# Recognition of a HutD family protein by a nanobody

The target is a HutD family protein from Brevibacterium, and the sequence used here may represent a single domain of it. Its binding site is built largely from loops, with neighboring strands contributing, and combines nonpolar surface with a cluster of charged side chains. The binder is a nanobody (VHH), examined as a ranked series of variants. None of these designs has been made or assayed, and both their structures and their binding outcomes are computed.

Target sequence: MRVITSFDDLEPVPWANGAGETTELVSLTESQNLTPSRLRWRLSIARLDRPAAFSPLPGLARTFLPIGAEVVLEIDGQVHRVAHAEPQRFRGDQIVSLLELGAPCFALNLMVESDDGAESEHVGLEMSTRNTGSDLFAVTLESGAGYPRFQVLELEESDVLPDHLDVAILR

Starting nanobody sequence: QLQLVESGGGLVQAGGSMRLSCAASGSNDDDVFGWHRQAPGKQRELVAAISRRGTYYDDSVKGRFTISRDNTKNTVYLQMNSLKVEDTAVYYCARISLTGFSPSYWGQGTQVTVSS

The two are predicted to dock like this:
């Protein structure tokens, strides 16, 4: 499996409100080079220290995956309890707030540019223990099996994920 | 390098129209921009946002306001129609961070006053 990017090698960007920071794993521009046949996507790790509001980002579909604790989101006035490693999906034009977190934790975030006309070839973020043979990338959720945490790995058709490696899959 | 300069504010009668401009020198096509407003004694609120792929409008302005962008002039616009006294505020242009939290940059603001 080829290493695309490693969280531990990157500089975080603090949020203006001081409630956390974000590390960009794959930019919109980089995603276009990696998957030229797909809508552009952005992958990041947020460190969540305390409650905060999300900025609206119209034209981006979002998947939010909390790592290390349960969180509570409010999405357009409705409360969602989101477990560790449970993907929560929403549109970038929705009003979203992190209301509660069980402890300081991380979130893996996928943002995908929407097409105005169709469900086109878009990248999705899922929990999985296996490479289906058509998966694009794996993201390690913690260190294990010789891999550091939050590392983006390119998957080939024949690649086999090590036992006891916790990953999220981009497909 | 990014600089945001708002213009186009002023006094307008209720029911009138006005266009705000934000000169966004140093911007690129992937930037997300928002217009925010702050009425006296209220918190600053997002009114409209624009990205490469979409727009957002607060419910209070839907159908009356239109955000647009001219990438050849590096300028973001807010067309405001059917203005109401409640639209009276200082309007700010901002670049919205892709971190998904708090805008990275703010302009100086332009006053819009809607008289009855």
């Amino acid at each position: 499996m080829r290493v695309i990017t490693s969280f531990d090698d990157l500089e975080p960007v603090p949020w203006a409100n001081g409630a956390g920071e974000t590390t960009e794993l794959v930019s919109l521009t980089e995603s276009q080079n990696l998957t030229p046949s797909r809508l552009r996507w952005r992958l990041s790790i947020a460190r969540l220290d305390r409650p905060a509001a999300f900025s609206p980002l119209p034209g981006l579909a979002r998947t939010f995956l909390p790592i290390g604790a349960e969180v509570v989101l409010e999405i357009d006035g409705q409360v969602h309890r989101v477990a560790h490693a449970e993907p929560q999906r929403f549109r970038g034009d929705q009003i979203v707030s992190l209301l509660e977190l069980g402890a300081p934790c991380f979130a893996l975030n996928l943002m995908v540019e929407s097409d105005d006309g169709a469900e086109s070839e878009h990248v999705g973020l899922e929990m999985s223990t296996r490479n289906t043979g058509s998966d694009l990338f794996a993201v390690t959720l913690e260190s294990g099996a010789g891999y550091p945490r939050f590392q983006v790995l390119e998957l080939e058709e024949s690649d086999v994920l090590p036992d006891h490696l916790d990953v999220a899959i981009l497909r | 390098q990014l600089q945001l300069v708002e213009s186009g504010g002023g006094l307008v009668q209720a029911g009138g129209s006005m266009r705000l401009s934000c000169a966004a020198s140093g911007s690129n096509d992937d930037d997300v921009f928002g217009w925010h407003r702050q009425a006296p004694g209220k918190q600053r609120e997002l009114v409209a946002a624009i990205s490469r792929r979409g727009t957002y409008y607060d419910d209070s302005v839907k159908g009356r306001f239109t955000i647009s962008r001219d990438n050849t002039k590096n300028t973001v616009y807010l067309q405001m129609n059917s203005l109401k006294v409640e639209d009276t505020a200082v309007y700010y242009c901002a670049r919205i961070s892709l971190t998904g939290f708090s805008p990275s940059y703010w302009g100086q603001g332009t006053q819009v006053t809607v008289s009855s």

Residues are numbered sequentially along each chain, without an antibody numbering scheme. In the starting model, the nanobody's second complementarity-determining region (CDR2) lies against the target loop containing Pro58 and Gly59. CDR3 reaches target Trp15, Thr22, Arg42 and Ser55, while CDR1 approaches target Arg40 and Leu57. Each design carries one mutation and is compared with its parent, the best design up to that point.

## CDR2 beside the target's Gly59

With Gly54Leu, the predicted association of the nanobody with the target deteriorates sharply. In the parent, this CDR2 glycine only grazes target Pro58 and Gly59, and with leucine no reliable binding arrangement emerges. Glycine fits tight spaces and permits unusual backbone angles, and either property could matter here despite the sparse contact. The starting design remains the parent.

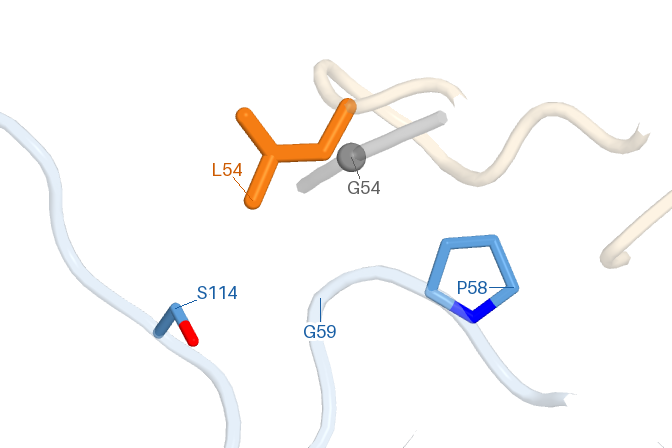
Gly54Leu near target Pro58, Gly59 and Ser114, with the old residue in gray, the new side chain in orange and target residues in blue. These views use one predicted model apiece and draw its polar contacts as dashes; the description keeps to bonds found in a majority of the models.

## CDR3 along the target's Trp15, Ser55 and Arg42

Phe101Gly is computed to have essentially no effect on binding. The CDR3 phenylalanine rests against target Trp15 and Phe54, whereas glycine makes a backbone hydrogen bond to target Ser55. The new bond may compensate for the lost aromatic packing. The mutation is not carried forward.

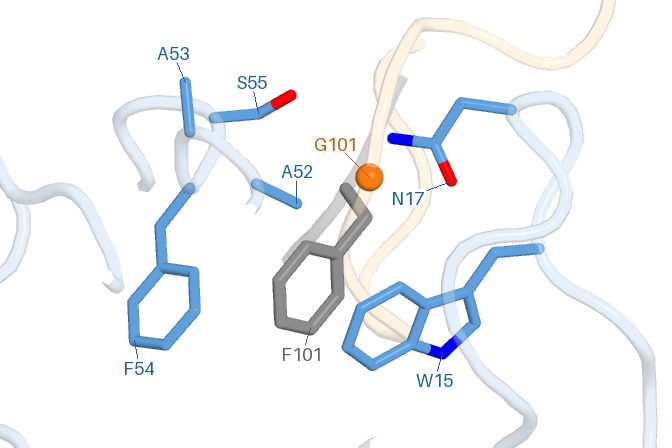
Phe101Gly with target Trp15, Phe54, Ser55 and their neighbors.

For predicted binding to the target, Ser102Leu is inconsequential. A backbone hydrogen bond between this CDR3 position and target Ser55 gives way to packing of the leucine against target Asn17. The exchange appears roughly even, and serine stays.

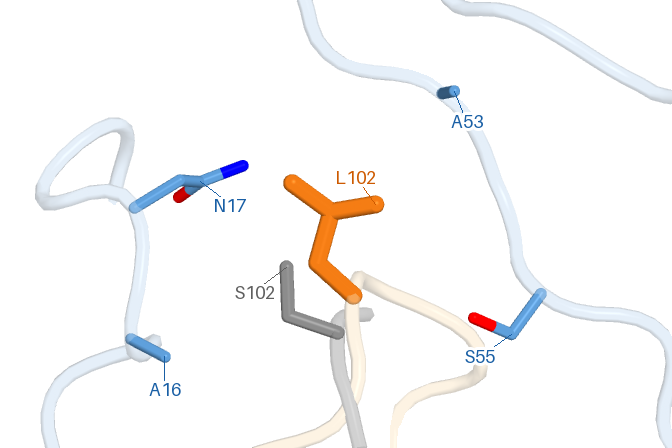
Ser102Leu among target Ala16, Asn17, Ala53 and Ser55.

The model indicates that Gly100Leu leaves the interface about as strong as before. The parent's glycine forms a main-chain hydrogen bond with the backbone of target Ser55, while leucine instead leans on target Trp15. This stretch of CDR3 thus seems able to trade one contact for another at little cost. The parent is unchanged.

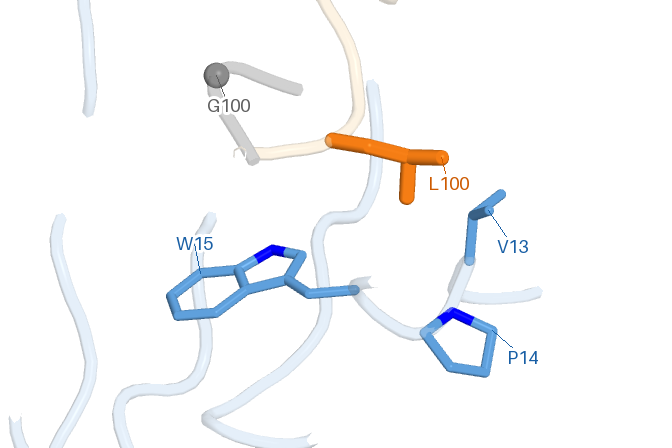
Gly100Leu beside target Val13, Pro14 and Trp15, with the old binder superimposed on the new pose.

With Leu98Arg, the modelled association deteriorates. This CDR3 position keeps its backbone hydrogen bond to target Arg42 but loses the leucine's packing against target Arg42 and Leu57. The likely cost is the removal of nonpolar contact, perhaps compounded by placing a positive charge near another arginine. Leucine is retained.

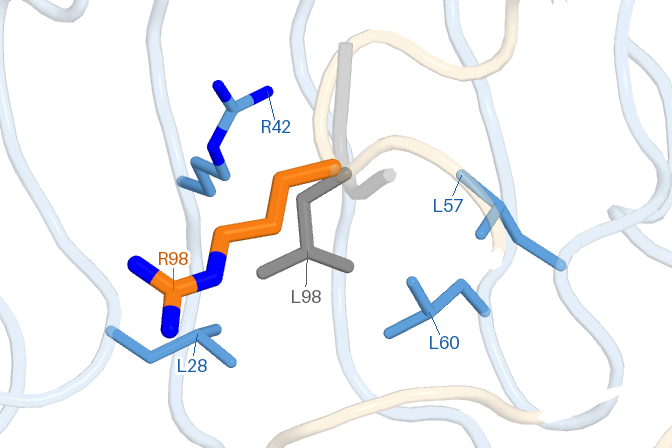
Leu98Arg with target Leu28, Arg42, Leu57 and Leu60.

## CDR2 between the target's Pro58 and Glu113

Arg53Tyr is predicted to be unfavorable. The CDR2 arginine lies against target Gly59 and Glu113 and forms a salt bridge with the latter. Tyrosine contacts target Glu113 and Ser114, but a neutral ring cannot supply an ion pair, which may account for the decline. The parent keeps its arginine.

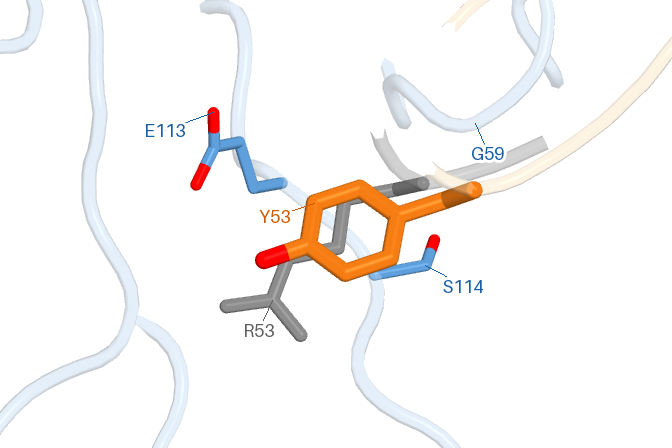
Arg53Tyr beside target Gly59, Glu113 and Ser114.

For computed binding, Ala49Tyr is very harmful. The alanine, at the start of CDR2, sits against target Pro58, and tyrosine reaches both that residue and target Pro56. The added contact does not itself explain the loss. Plausibly, a ring in a space suited to a methyl group keeps the surrounding surfaces from seating properly. Alanine stays.

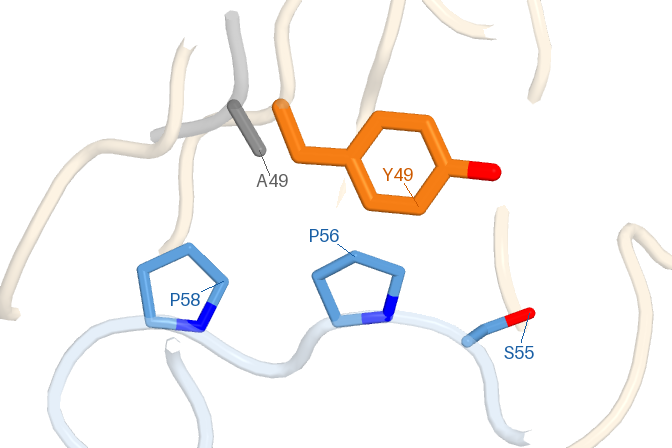
Ala49Tyr with target Ser55, Pro56 and Pro58.

According to the model, Arg52Gly weakens the interface. This CDR2 arginine lies close to the like charge of target Arg40, and glycine makes no persistent contact with the target. Removing a repulsion might be expected to help, so these contacts leave the result unexplained. The arginine may benefit from nearby target Glu113, or glycine may loosen the loop. The mutation is set aside.

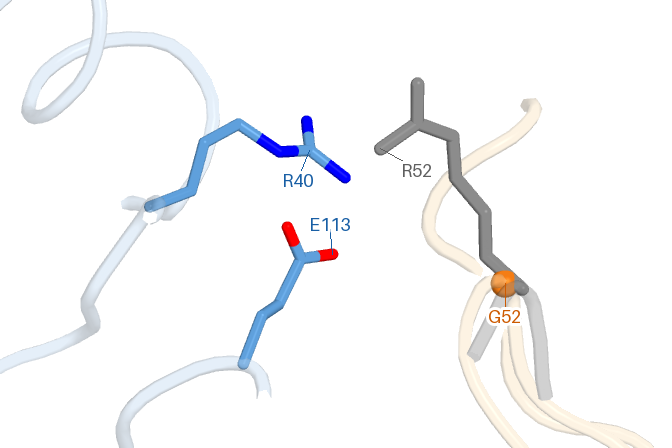
Arg52Gly with target Arg40 and Glu113.

With Ser51Ile, the predicted association deteriorates severely. The CDR2 serine donates a hydrogen bond to the backbone of target Pro58, whereas the isoleucine design cannot be placed on the target with confidence. Isoleucine both removes the hydroxyl and adds branched bulk, and either could disrupt a close approach to the target's main chain. The starting design is still the parent.

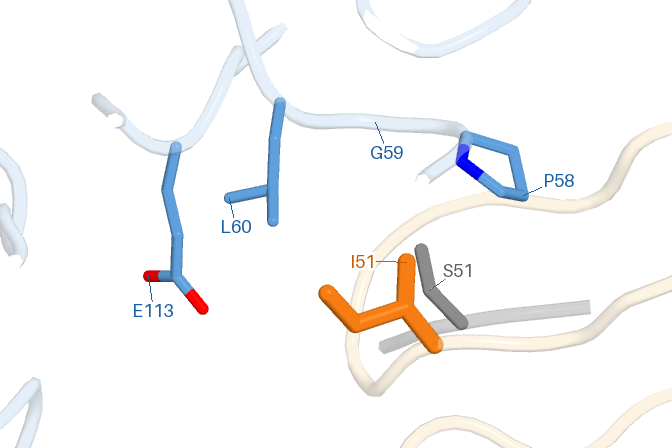
Ser51Ile near target Pro58, Gly59, Leu60 and Glu113.

## CDR1, CDR2 and the charged cluster

Asp30Thr is computed to be favorable. The CDR1 aspartate forms a salt bridge with target Arg40 but also lies near the negative charge of target Glu113. Threonine instead rests on target Leu28, in a helix, and binder Asp29 takes over the pairing with target Arg40. Elsewhere, binder Arg53 gains a salt bridge to target Asp115, and binder Gly100 gains a backbone hydrogen bond to target Ser55. The benefit probably comes from relieving a repulsion while a neighbor preserves the attraction. This design becomes the parent.

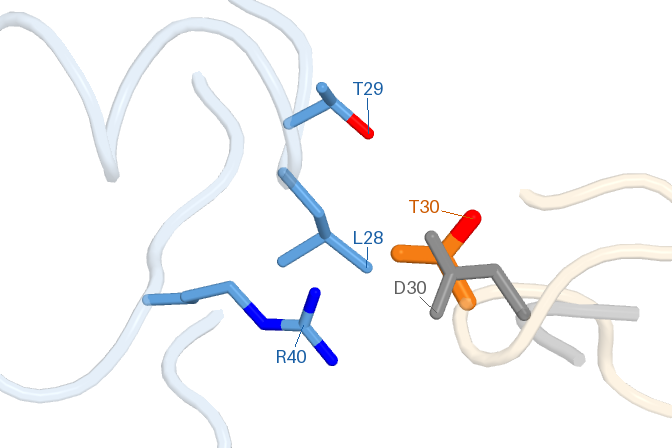
Asp30Thr beside target Leu28, Thr29 and Arg40.

For predicted binding in this Thr30 background, Arg53Tyr is harmful. Here the arginine contacts target Gly59 and Glu113 and pairs with target Asp115. Tyrosine touches all of these and target Ser114 as well, but the ion pair disappears, as does a salt bridge between binder Arg52 and target Glu113. In both backgrounds, ring packing seems a poor substitute for complementary charge at this acidic patch. Arginine is kept.

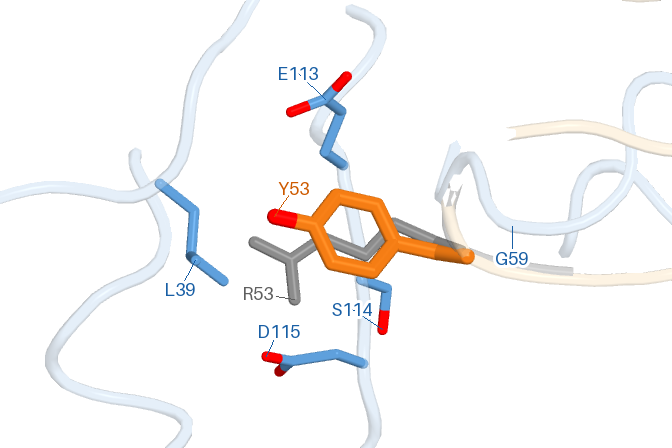
Arg53Tyr in the Thr30 background, with target Leu39, Gly59, Glu113, Ser114 and Asp115.

## Around the target's Thr22, Pro58 and Ala16

The model indicates that Thr99Ser strengthens the interface. Both side chains lie against Thr22, on a strand of the target, so the contacts offer no clear explanation. Serine retains the hydroxyl while shedding a methyl group, which may let this part of CDR3 settle more comfortably. The mutation joins Asp30Thr in the parent.

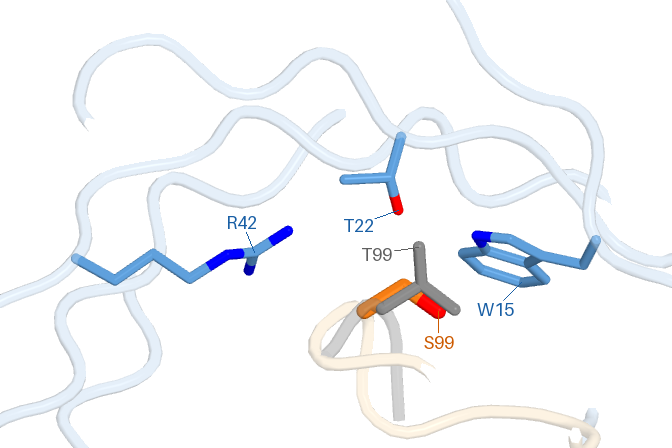
Thr99Ser with target Trp15, Thr22 and Arg42.

With Tyr56Phe, the computed association seems to hold. At this CDR2 position, either ring contacts target Pro56, Pro58, Asp93 and Ile95. Aromatic faces pair well with proline rings, and the result suggests that the tyrosine hydroxyl contributes little. The parent keeps tyrosine.

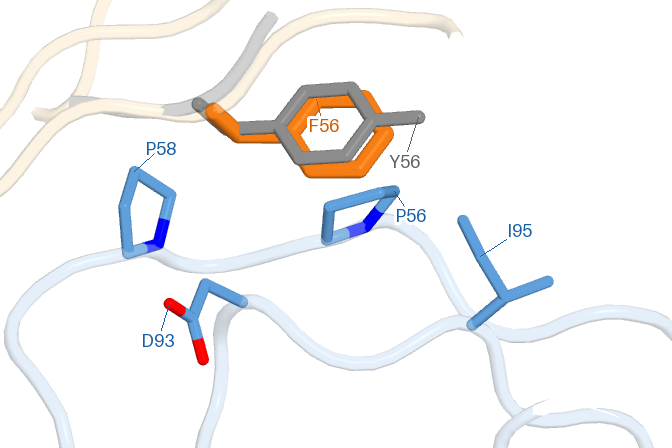
Tyr56Phe among target Pro56, Pro58, Asp93 and Ile95.

Ser104Asp is predicted to be favorable. The serine, late in CDR3, has no lasting contact with the target, and aspartate only brushes target Ala16. The larger changes occur elsewhere in the loop. Binder Ile96 gains packing against target Ser55, binder Leu98 reaches target Met111, and binder Ser99 forms a backbone hydrogen bond to target Trp15. In exchange, binder Gly100 loses its main-chain bond with target Ser55, and binder Phe101 leaves target Ala52 and Ala53. The effect therefore appears indirect, arising from how CDR3 is seated. This design becomes the parent.

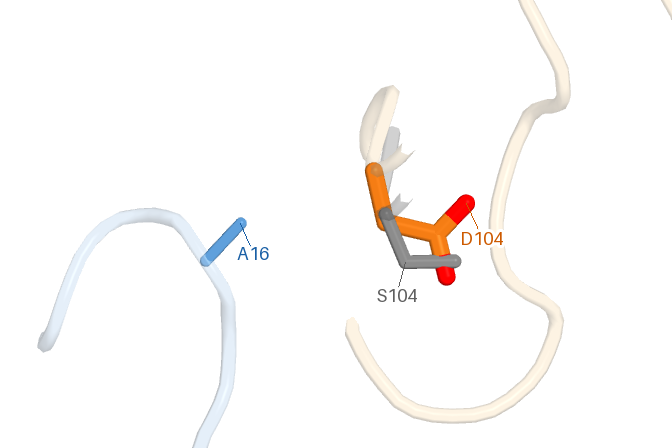
Ser104Asp near target Ala16.

For modelled binding, Ser99Tyr is harmful. Tyrosine preserves the backbone hydrogen bonds to target Trp15 and Thr22, and extends the packing from target Thr22 to Val13 and Glu24. However, the serine's hydrogen bond to target Arg42 is lost, and binder Leu98 leaves target Met111. Binder Phe101 also gives up target Trp15 while gaining contacts with target Ser55 and Leu57. Since serine outranks both threonine and tyrosine, the position probably suits a hydroxyl on the smallest possible side chain. Serine stays.

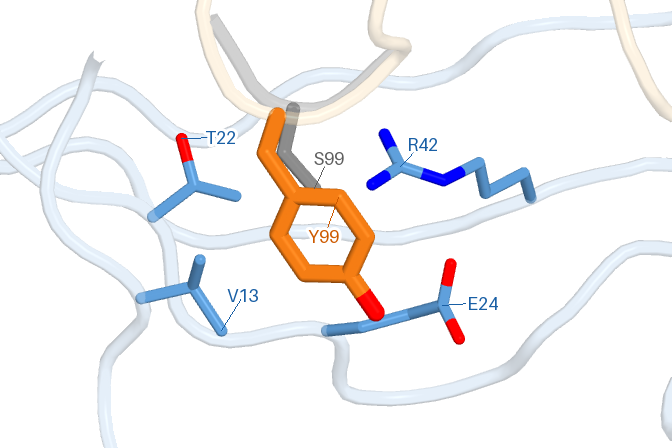
Ser99Tyr with target Val13, Thr22, Glu24 and Arg42.

In the model, Ile50Val leaves the interface intact. Both residues make only glancing contact with target Pro58, so shortening this CDR2 side chain apparently removes little that the target uses. The mutation is not carried forward.

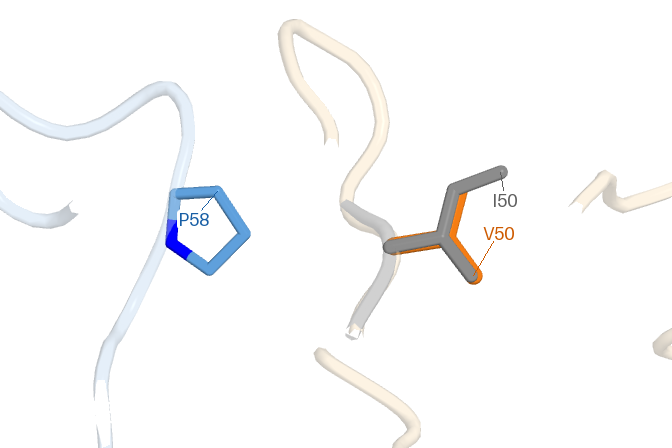
Ile50Val near target Pro58.

With Asp104Lys, the predicted association deteriorates. The aspartate's faint contact with target Ala16 disappears, and lysine finds no stable partner on the target. The contacts that arrived with aspartate also vanish: binder Ile96 with target Ser55, binder Leu98 with target Met111, and binder Ser99 with target Trp15. This reversal supports the inference that aspartate favors a CDR3 arrangement that neither serine nor lysine sustains. Aspartate is retained.

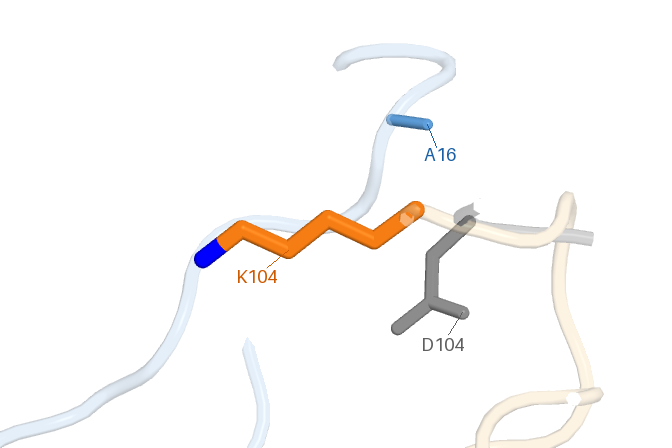
Asp104Lys near target Ala16.

## The interface as a whole

The best design combines Asp30Thr, Thr99Ser and Ser104Asp. Its predicted binding ranks far above that of the starting nanobody, and its interface is modelled with confidence.

Final nanobody sequence: QLQLVESGGGLVQAGGSMRLSCAASGSNDTDVFGWHRQAPGKQRELVAAISRRGTYYDDSVKGRFTISRDNTKNTVYLQMNSLKVEDTAVYYCARISLSGFSPDYWGQGTQVTVSS

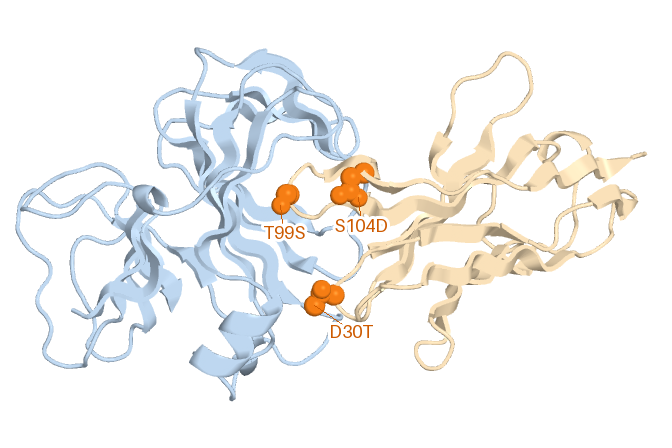
The final complex, with the target in pale blue, the binder in pale orange and the side chains that differ from the start as orange spheres.

## What the target asks of a binder

The predictions favor, above all, small binder residues against the target loop at Pro58 and Gly59. Ala49, Ser51 and Gly54 provide that close fit, with the serine bonding to the target backbone, and the bulkier replacements tried at these positions bring the largest computed losses. Beside them, the predictions favor arginine at binder positions 52 and 53, facing the acidic patch of target Glu113 and Asp115. Glycine at the former and tyrosine at the latter are best avoided. In CDR1, neutral Thr30 is preferred to aspartate, leaving binder Asp29 to pair with target Arg40.

In the binder's CDR3, the predictions favor nonpolar Leu98 over arginine, compact Ser99 over threonine or tyrosine, and acidic Asp104 over serine or lysine, the last apparently through its influence on the loop. Binder positions 100 to 102 tolerate the single mutations tried in the starting design, and positions 50 and 56 accept conservative ones. Extra bulk is a poor general strategy on this surface, since tyrosine at binder position 49, 53 or 99 can touch more of the target and still lower predicted binding.